Scientist: A phenylalanine on one of the target's helices sits in the middle of this site, with a glutamate a turn before it and another two turns after. The protein is a methylated-DNA--[protein]-cysteine S-methyltransferase from unclassified Candidatus Aminicenantes, possibly just one domain of it.

The target sequence is: MARPRLIFTTISFSQGLLLLIKSGSLIKEIKYLASEKDLFSYLAQLEQKYSPKPIRDEISFKEEKDLFHRYFKGQPVNFNHLPLDFSQGTLFQVKVWQEAQNIPYGRTVTYKELAQRINHSGYRSIGQALGQNPFLIVVPCHRVLSSNGRLGGFSAGLSLKKYLLALEGVRL

The starting minibinder is: DDDEELLEAVERFAEAIEIYREFLELAEEARESGDEKAYEKVMWYLSIVEDLIREYFERIASF

Backbone model:
Amino acid sequence: MARPRLIFTTISFSQGLLLLIKSGSLIKEIKYLASEKDLFSYLAQLEQKYSPKPIRDEISFKEEKDLFHRYFKGQPVNFNHLPLDFSQGTLFQVKVWQEAQNIPYGRTVTYKELAQRINHSGYRSIGQALGQNPFLIVVPCHRVLSSNGRLGGFSAGLSLKKYLLALEGVRL
Amino acid sequence: DDDEELLEAVERFAEAIEIYREFLELAEEARESGDEKAYEKVMWYLSIVEDLIREYFERIASF
């Protein structure tokens, strides 16, 4: 049977745009795009990948837009009730992403601490899993730092990682 | 703060307007060439950027 048609919305903020994509009631992706030009480039990829092409639907994202609006104003927001489509991830990736969701707003952990929380010895594999995070901010990989106080990696770019940490009151 | 939010909305509005003009040119080119598939595709993009323009305008107007 055909899957539900994809729906999407965008949320603008000072650093660019978030593109939110749902399939049915589940969030399939939350992607950072630095500009409207990047948005339309990405939408072109989605149009080629999906038939029928995704539909913009603002009503279906009202809760997410309200939450992100408050978040970008610097308010503490808990996103953990939002239903995520983890089916794209490996068992290991999902374990890492779900444990990252336990890092509170305004707090950070190191890759080592995250590895310990899931009883895993490899820090590189943790970083690789976080780099594949399809749910920006909601799975808060920006809250995971290297042990020497450096930012480490971030799939959406270190400038955005610094912005999100500063927004949450984290000083590096 | 409100000044940064207003500036960001104005900048996004201006970029969206420029993109809208680019898509209007592409729509005219598709119409002149008779390429119905290209025209439909550009109209899809136009509908999206038009909604962004409306969103940014409403934000600017709220200040």
């Amino acid at each position: 049977m055909a899957r539900p048609r994809l729906i999407f919305t965008t949320i603008s903020f000072s650093q660019g745009l978030l593109l939110l994509i749902k399939s049915g009631s589940l969030i399939k992706e939350i992607k950072y795009l630095a500009s409207e030009k990047d948005l339309f480039s990405y939408l072109a990829q989605l149009e080629q990948k999906y038939s029928p092409k995704p539909i913009r639907d603002e009503i279906s994202f009202k809760e997410e837009k309200d939450l992100f609006h408050r978040y970008f104003k610097g308010q503490p927001v808990n996103f953990n009730h939002l239903p995520l489509d983890f089916s794209q991830g490996t068992l290991f990736q999902v374990k890492v992403w779900q444990e990252a969701q336990n890092i509170p707003y305004g707090r950070t952990v190191t890759y080592k601490e995250l590895a310990q929380r899931i009883n895993h010895s490899g820090y590189r594999s943790i970083g690789q899993a976080l780099g594949q995070n399809p749910f920006l901010i909601v799975v808060p990989c920006h809250r995971v730092l290297s042990s020497n106080g450096r930012l480490g990696g971030f799939s959406a770019g270190l400038s955005l990682k610094k912005y999100l940490l500063a927004l949450e009151g984290v000083r590096l | 703060d409100d000044d940064e939010e207003l500036l960001e909305a104005v900048e996004r509005f201006a970029e969206a307007i420029e993109i809208y003009r680019e898509f209007l040119e592409l729509a005219e080119e598709a119409r002149e060439s008779g390429d119905e598939k290209a025209y439909e595709k550009v109209m899809w993009y136009l509908s999206i950027v038009e909604d962004l323009i409306r969103e940014y305008f409403e934000r600017i107007a709220s200040f």

How do they meet?

Colleague: Every structure and change in binding here is computed, and none is measured. That phenylalanine is the target's Phe40, flanked by Glu36 and Glu47. The binder covers it with Ile19 and Phe23 from its first helix, and Tyr45, Ile48, Val49 and Leu52 from its second.

Scientist: The first step changes the binder's lysine 41 to tyrosine and arginine 59 to asparagine. What happens?

Colleague: It scores far below the starting design. Lys41 forms a salt bridge with the target's Glu47, and Arg59 hydrogen-bonds to its Ser12. Both positive charges go, and the variant has no reliable placement, so neither substitution can be singled out.

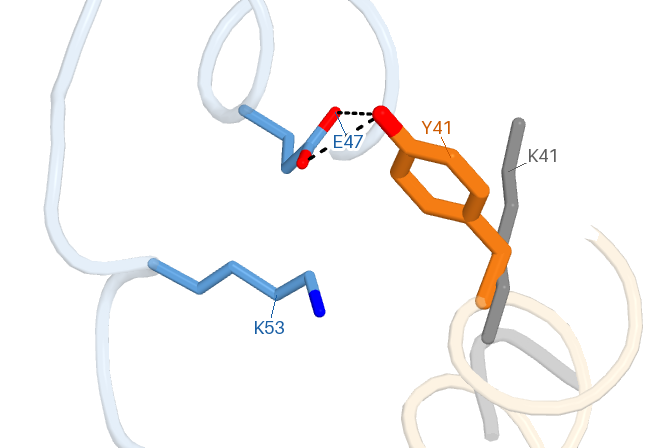
Lysine 41 to tyrosine near the target's Glu47 and Lys53, with the old side chain gray, the new one orange and target residues blue. Each close-up shows one of several predicted models, with close polar atoms joined by dashes; a bond that most other predictions lack is treated as absent in the text.

Scientist: What about lysine 41 to glutamate with isoleucine 48 to alanine?

Colleague: That is predicted to destabilize the complex greatly, and the binding mode becomes uncertain. Glutamate may repel the target's Glu47, while alanine probably cannot fill the space where Ile48 meets the target's Phe8, Phe40 and Leu43.

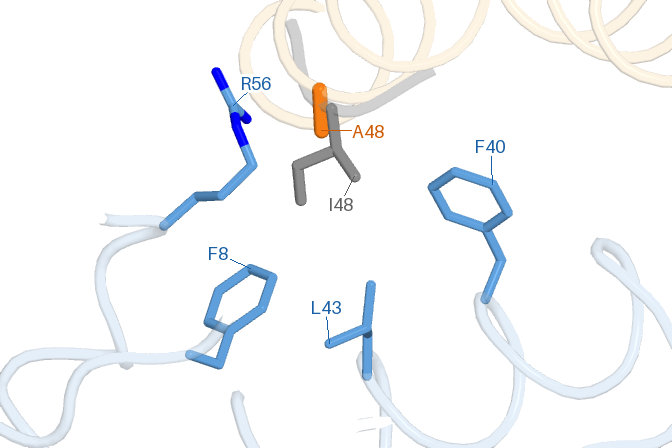
Isoleucine 48 to alanine, overlaid on the earlier pose, with the target's Phe8, Phe40, Leu43 and Arg56.

Scientist: And lysine 41 to alanine with glutamate 55 to aspartate?

Colleague: The pair scores below the start. Alanine cannot keep the salt bridge to the target's Glu47, and Glu55, which only grazes the target's Ser12, gets shorter. With no dependable model of this complex, the cause stays open.

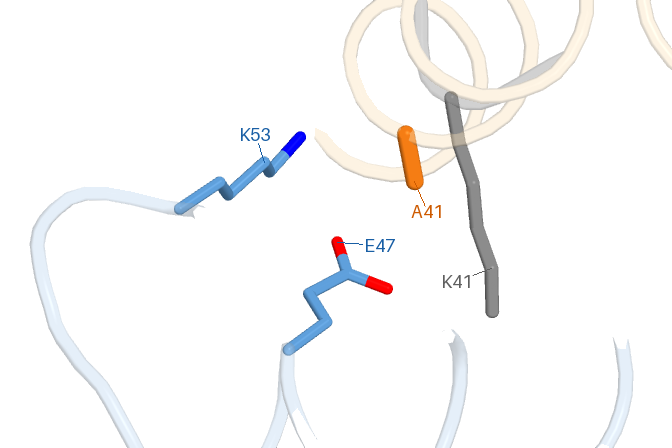
Lysine 41 to alanine near the target's Glu47 and Lys53.

Scientist: Suppose we change arginine 12 to alanine and tyrosine 45 to leucine.

Colleague: The variant scores far below the start and finds no clear position. Arg12 pairs with the target's Glu36, while Tyr45 lies against its Phe40 and hydrogen-bonds to its Glu47. Neither replacement can make those polar contacts, so the binder may loosen on both sides of Phe40.

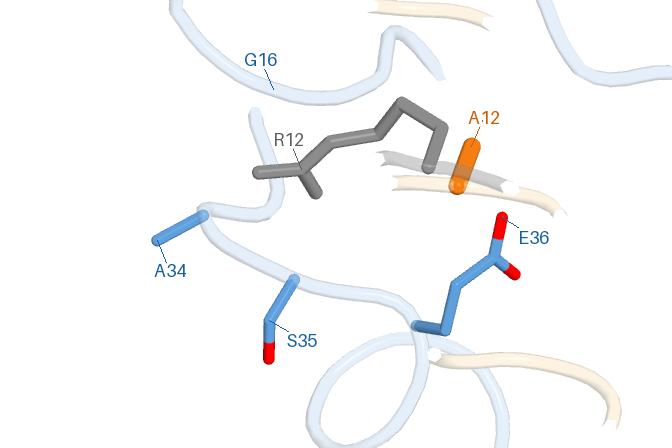
Arginine 12 to alanine beside the target's Gly16, Ala34, Ser35 and Glu36.

Scientist: How does isoleucine 48 to alanine fare with tyrosine 56 to arginine?

Colleague: Strong destabilization of the complex is predicted, again without a trustworthy pose. Tyr56 rests on the target's Ser12 and Glu36, hydrogen-bonding to the latter. Arginine could suit that acid, but lacks the ring. Both Ala48 variants lose, which suggests that bulk matters there, though neither isolates it.

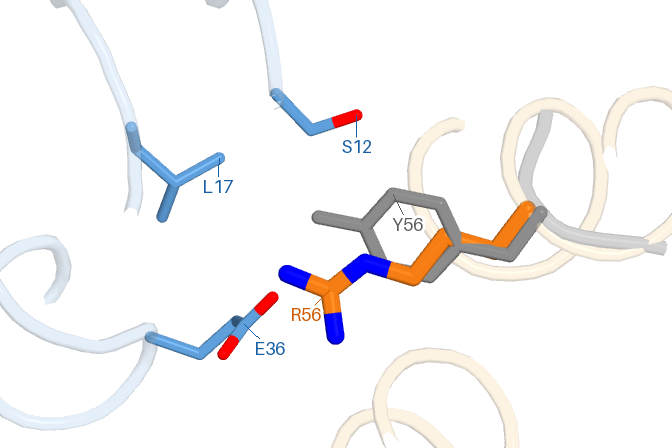
Tyrosine 56 to arginine, overlaid on the earlier pose, with the target's Ser12, Leu17 and Glu36.

Scientist: Next are glutamate 8 to lysine and isoleucine 19 to leucine.

Colleague: This scores above the start and becomes the best design so far. Lys8 still touches the target's Ser14, and Leu19 still meets its Glu36 and Phe40. Elsewhere, the binder's Trp44 reaches the target's Pro54, and Glu55 gains a salt bridge to the target's Arg56, while Tyr45 loses its hydrogen bond to Glu47. A small resettling may explain the gain, since the substituted positions keep their partners.

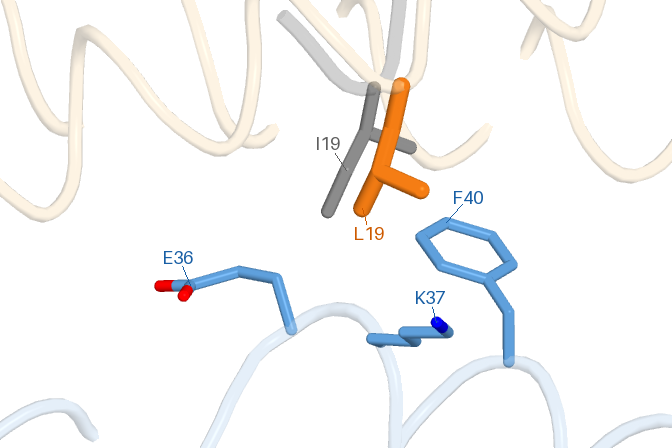
Isoleucine 19 to leucine against the target's Glu36, Lys37 and Phe40.

Scientist: From there, what about lysine 8 to methionine and arginine 12 to histidine?

Colleague: They are predicted to stabilize the complex greatly, and both are carried forward. Met8 lies against the target's Phe13 as well as Ser14. His12 trades arginine's salt bridge to the target's Glu36 for a hydrogen bond, adds hydrogen bonds to the backbone of Phe13 and Gly16, and touches Ser12 and Leu17. Its compact ring can both donate and accept hydrogen bonds, which seems to suit this target loop, though the credit belongs to the pair.

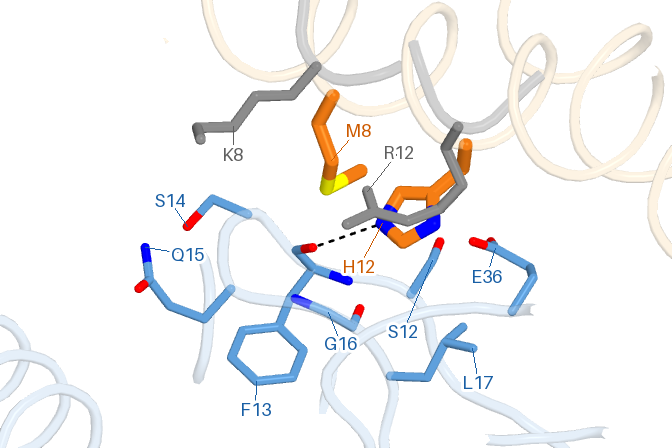
Arginine 12 to histidine and lysine 8 to methionine beside the target's Ser12 to Leu17 stretch and Glu36.

Scientist: Now take tryptophan 44 to tyrosine with tyrosine 45 to lysine.

Colleague: That scores far below the best design so far, with no convincing placement. Trp44 spreads across the target's Leu43, Glu47, Lys53 and Pro54, and Tyr45 covers part of its Phe40. A smaller ring and a charged chain probably cover this patch less well.

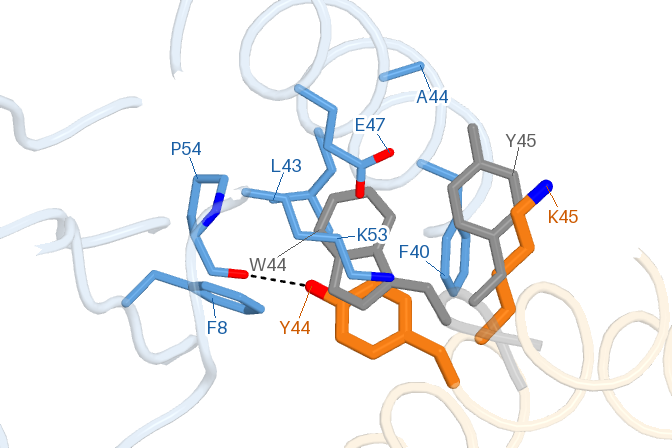
Tryptophan 44 to tyrosine and tyrosine 45 to lysine, with the target's Phe40, Leu43, Glu47, Lys53 and Pro54.

Scientist: What do lysine 41 to histidine and glutamate 55 to glutamine do?

Colleague: Together they are predicted to destabilize the complex sharply. His41 hydrogen-bonds to the target's Glu47, which Lys41 by now hardly reaches. Gln55 bonds to the target's backbone at Thr10 and Ser12, but gives up Glu55's salt bridges to Arg56 and Lys65. Met8 also loses the target's Phe13 and Ser14, and His12 loses Ser12. The new hydrogen bonds apparently cannot compensate.

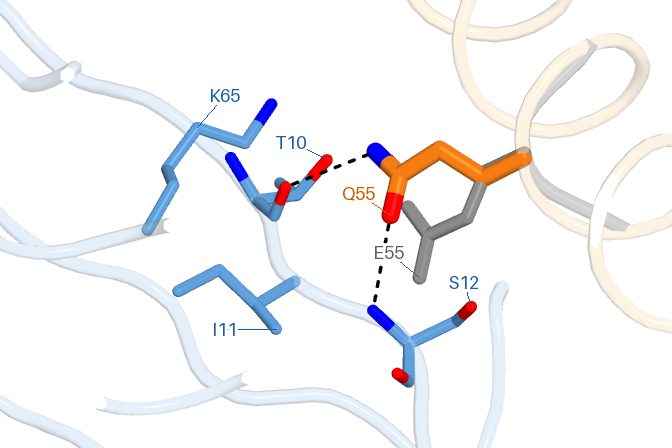
Glutamate 55 to glutamine, with the old binder overlaid on the new pose, near the target's Thr10, Ile11, Ser12 and Lys65.

Scientist: Consider glutamate 5 to aspartate, methionine 8 to glutamine and phenylalanine 23 to tyrosine.

Colleague: These score below the best design so far. Asp5 forms a salt bridge with the target's Lys73, which Glu5 only brushes. Gln8 keeps the target's Phe13 and Ser14, and Tyr23 keeps its Phe40. The contacts don't explain the drop, though extra polarity beside those target rings may cost something.

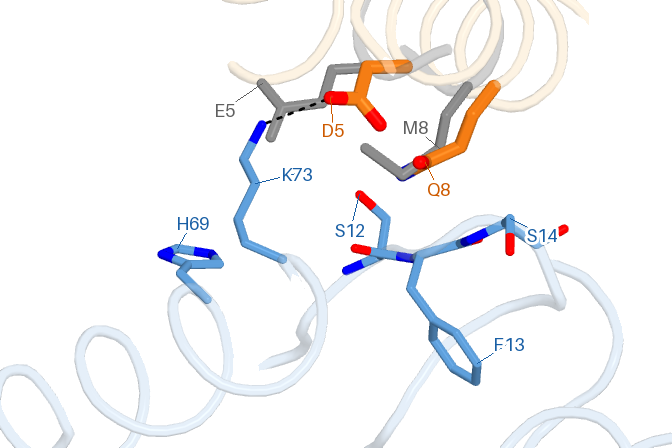
Methionine 8 to glutamine and glutamate 5 to aspartate, with the target's Phe13, Ser14, His69 and Lys73.

Scientist: And tyrosine 45 to alanine with glutamate 55 to tyrosine?

Colleague: The result scores far below the best design so far. The binder shifts, with Ala45 touching the target's Leu43 instead of Phe40. Tyr55 has no salt bridges and instead hydrogen-bonds to the target's backbone at Ser14 and Gly16, while His12 loses its own backbone bonds to that loop. The tyrosine may be displacing the histidine.

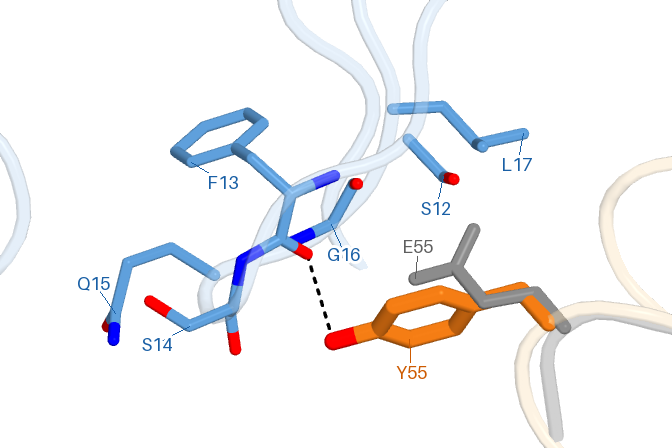
Glutamate 55 to tyrosine, with the old binder overlaid on the new pose, beside the target's Ser12 to Leu17 stretch.

Scientist: What follows from leucine 19 to methionine, lysine 41 to alanine and arginine 59 to alanine?

Colleague: The prediction is a destabilized complex. Met19 keeps Leu19's target partners, Glu36, Lys37 and Phe40, and position 41 stays marginal. Ala59 loses the hydrogen bond to the target's Ser12, a plausible cause but not an isolated one. New contacts from Glu15 to the target's Glu36 backbone and from Tyr45 to its Ala44 do not make up the difference.

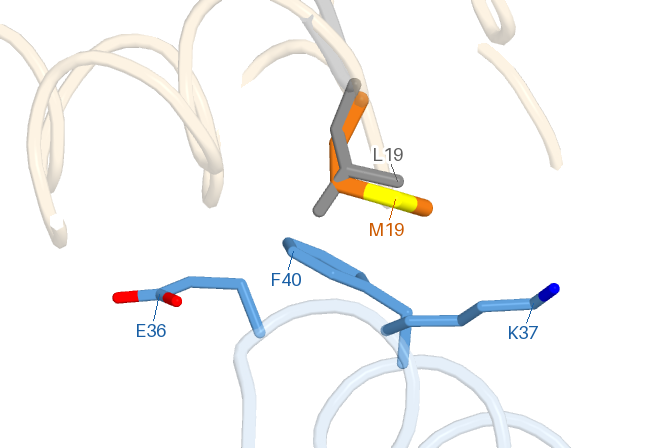
Leucine 19 to methionine against the target's Glu36, Lys37 and Phe40.

Scientist: How about lysine 41 to tyrosine with tyrosine 45 to histidine?

Colleague: It scores far below the best design so far, and its docking is uncertain. Lys41 has little contact to lose, so the cause may be tyrosine's bulk there, or the smaller, more polar histidine facing the target's Phe40.

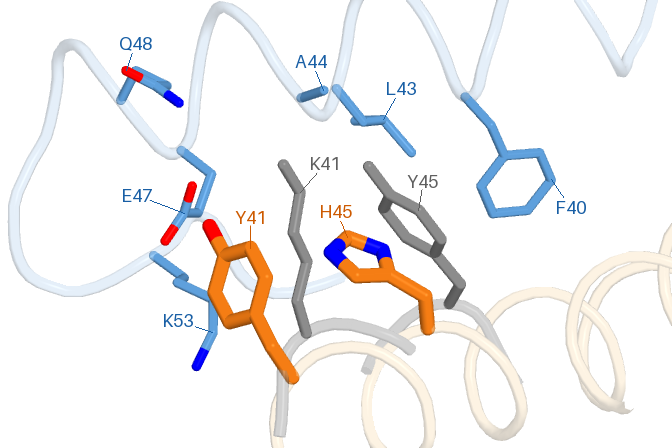
Lysine 41 to tyrosine and tyrosine 45 to histidine, overlaid on the earlier pose, with the target's Phe40, Leu43, Ala44 and Glu47.

Scientist: Another step combines glutamate 15 to asparagine, lysine 41 to leucine and glutamate 50 to lysine.

Colleague: It is predicted to stabilize the complex, and all three substitutions are kept. Glu15 sits close to the target's Glu36, like charge against like, whereas neutral Asn15 hydrogen-bonds to it. Leu41 rests against the target's Glu47, and position 50 makes no lasting contact before or after. Relief of the repulsion is a reasonable explanation, though it is not tested alone.

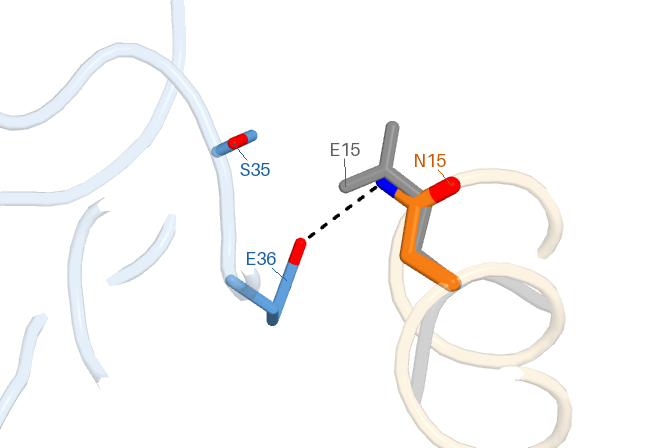
Glutamate 15 to asparagine beside the target's Ser35 and Glu36.

Scientist: Then leucine 41 to tyrosine with valine 49 to glutamate?

Colleague: That scores far below the new best design so far, with no reliable pose. Val49 lies against the target's Phe40, where burying a charge is probably costly. Tyrosine may also fit less well than leucine against the target's Glu47.

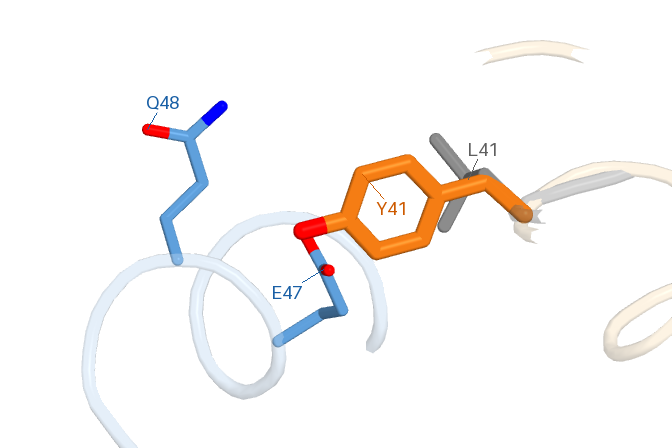
Leucine 41 to tyrosine, overlaid on the earlier pose, near the target's Glu47 and Gln48.

Scientist: And methionine 8 to tyrosine with valine 49 to glutamate?

Colleague: The complex is predicted to be greatly destabilized, and the placement is again unclear. Glu49 is common to both variants, strengthening the suspicion against it, although a rigid ring could also fit the target's Phe13 and Ser14 worse than flexible methionine.

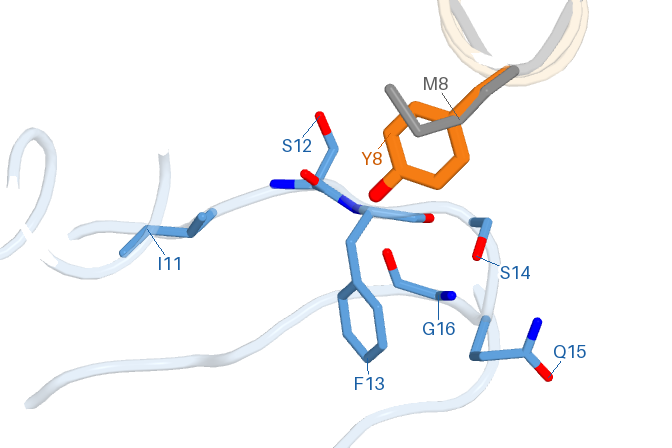
Methionine 8 to tyrosine, overlaid on the earlier pose, beside the target's Ile11 to Gly16 stretch.

Scientist: Which design is best overall?

Colleague: The one carrying Met8, His12, Asn15, Leu19, Leu41 and Lys50. It scores far above the start, and its interface is predicted with confidence.

Its sequence is: DDDEELLMAVEHFANAIELYREFLELAEEARESGDEKAYELVMWYLSIVKDLIREYFERIASF

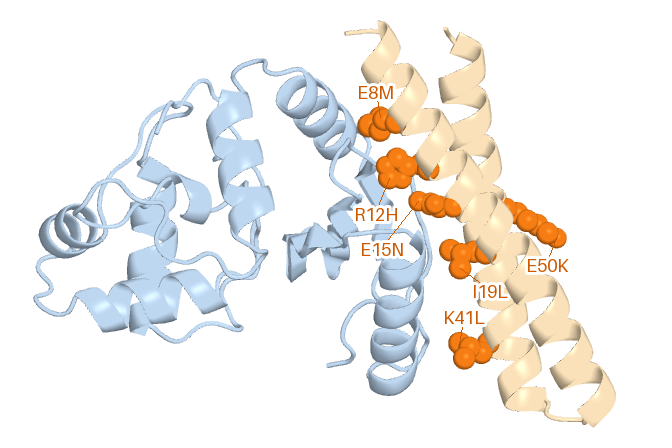
The whole final complex, with the target pale blue, the binder pale orange and side chains that differ from the start as orange spheres.

Scientist: So what does this target want from a binder?

Colleague: The predictions favor a hydrophobic cover for its Phe40, made from the binder's Leu19, Phe23, Tyr45, Ile48, Val49 and Leu52, with the broad Trp44 and aliphatic Leu41 alongside. At the target's Phe13 to Gly16 loop, they favor nonpolar Met8 and a histidine at 12 that bonds to the backbone. The target's Glu36 suits neutral hydrogen-bond donors: His12, Asn15 and Tyr56. Acids at binder positions 51 and 55 pair with the target's Arg56, with Glu55 also reaching Lys65, and the binder's Arg59 holds the target's Ser12.

Since substitutions always come in groups, the cautions are inferences. The predictions argue against shrinking binder positions 44, 45 or 48, placing a charge at 49 or tyrosine at 41, leaving an acid at 15, and trading away Glu55's salt bridges or His12's hold on the loop.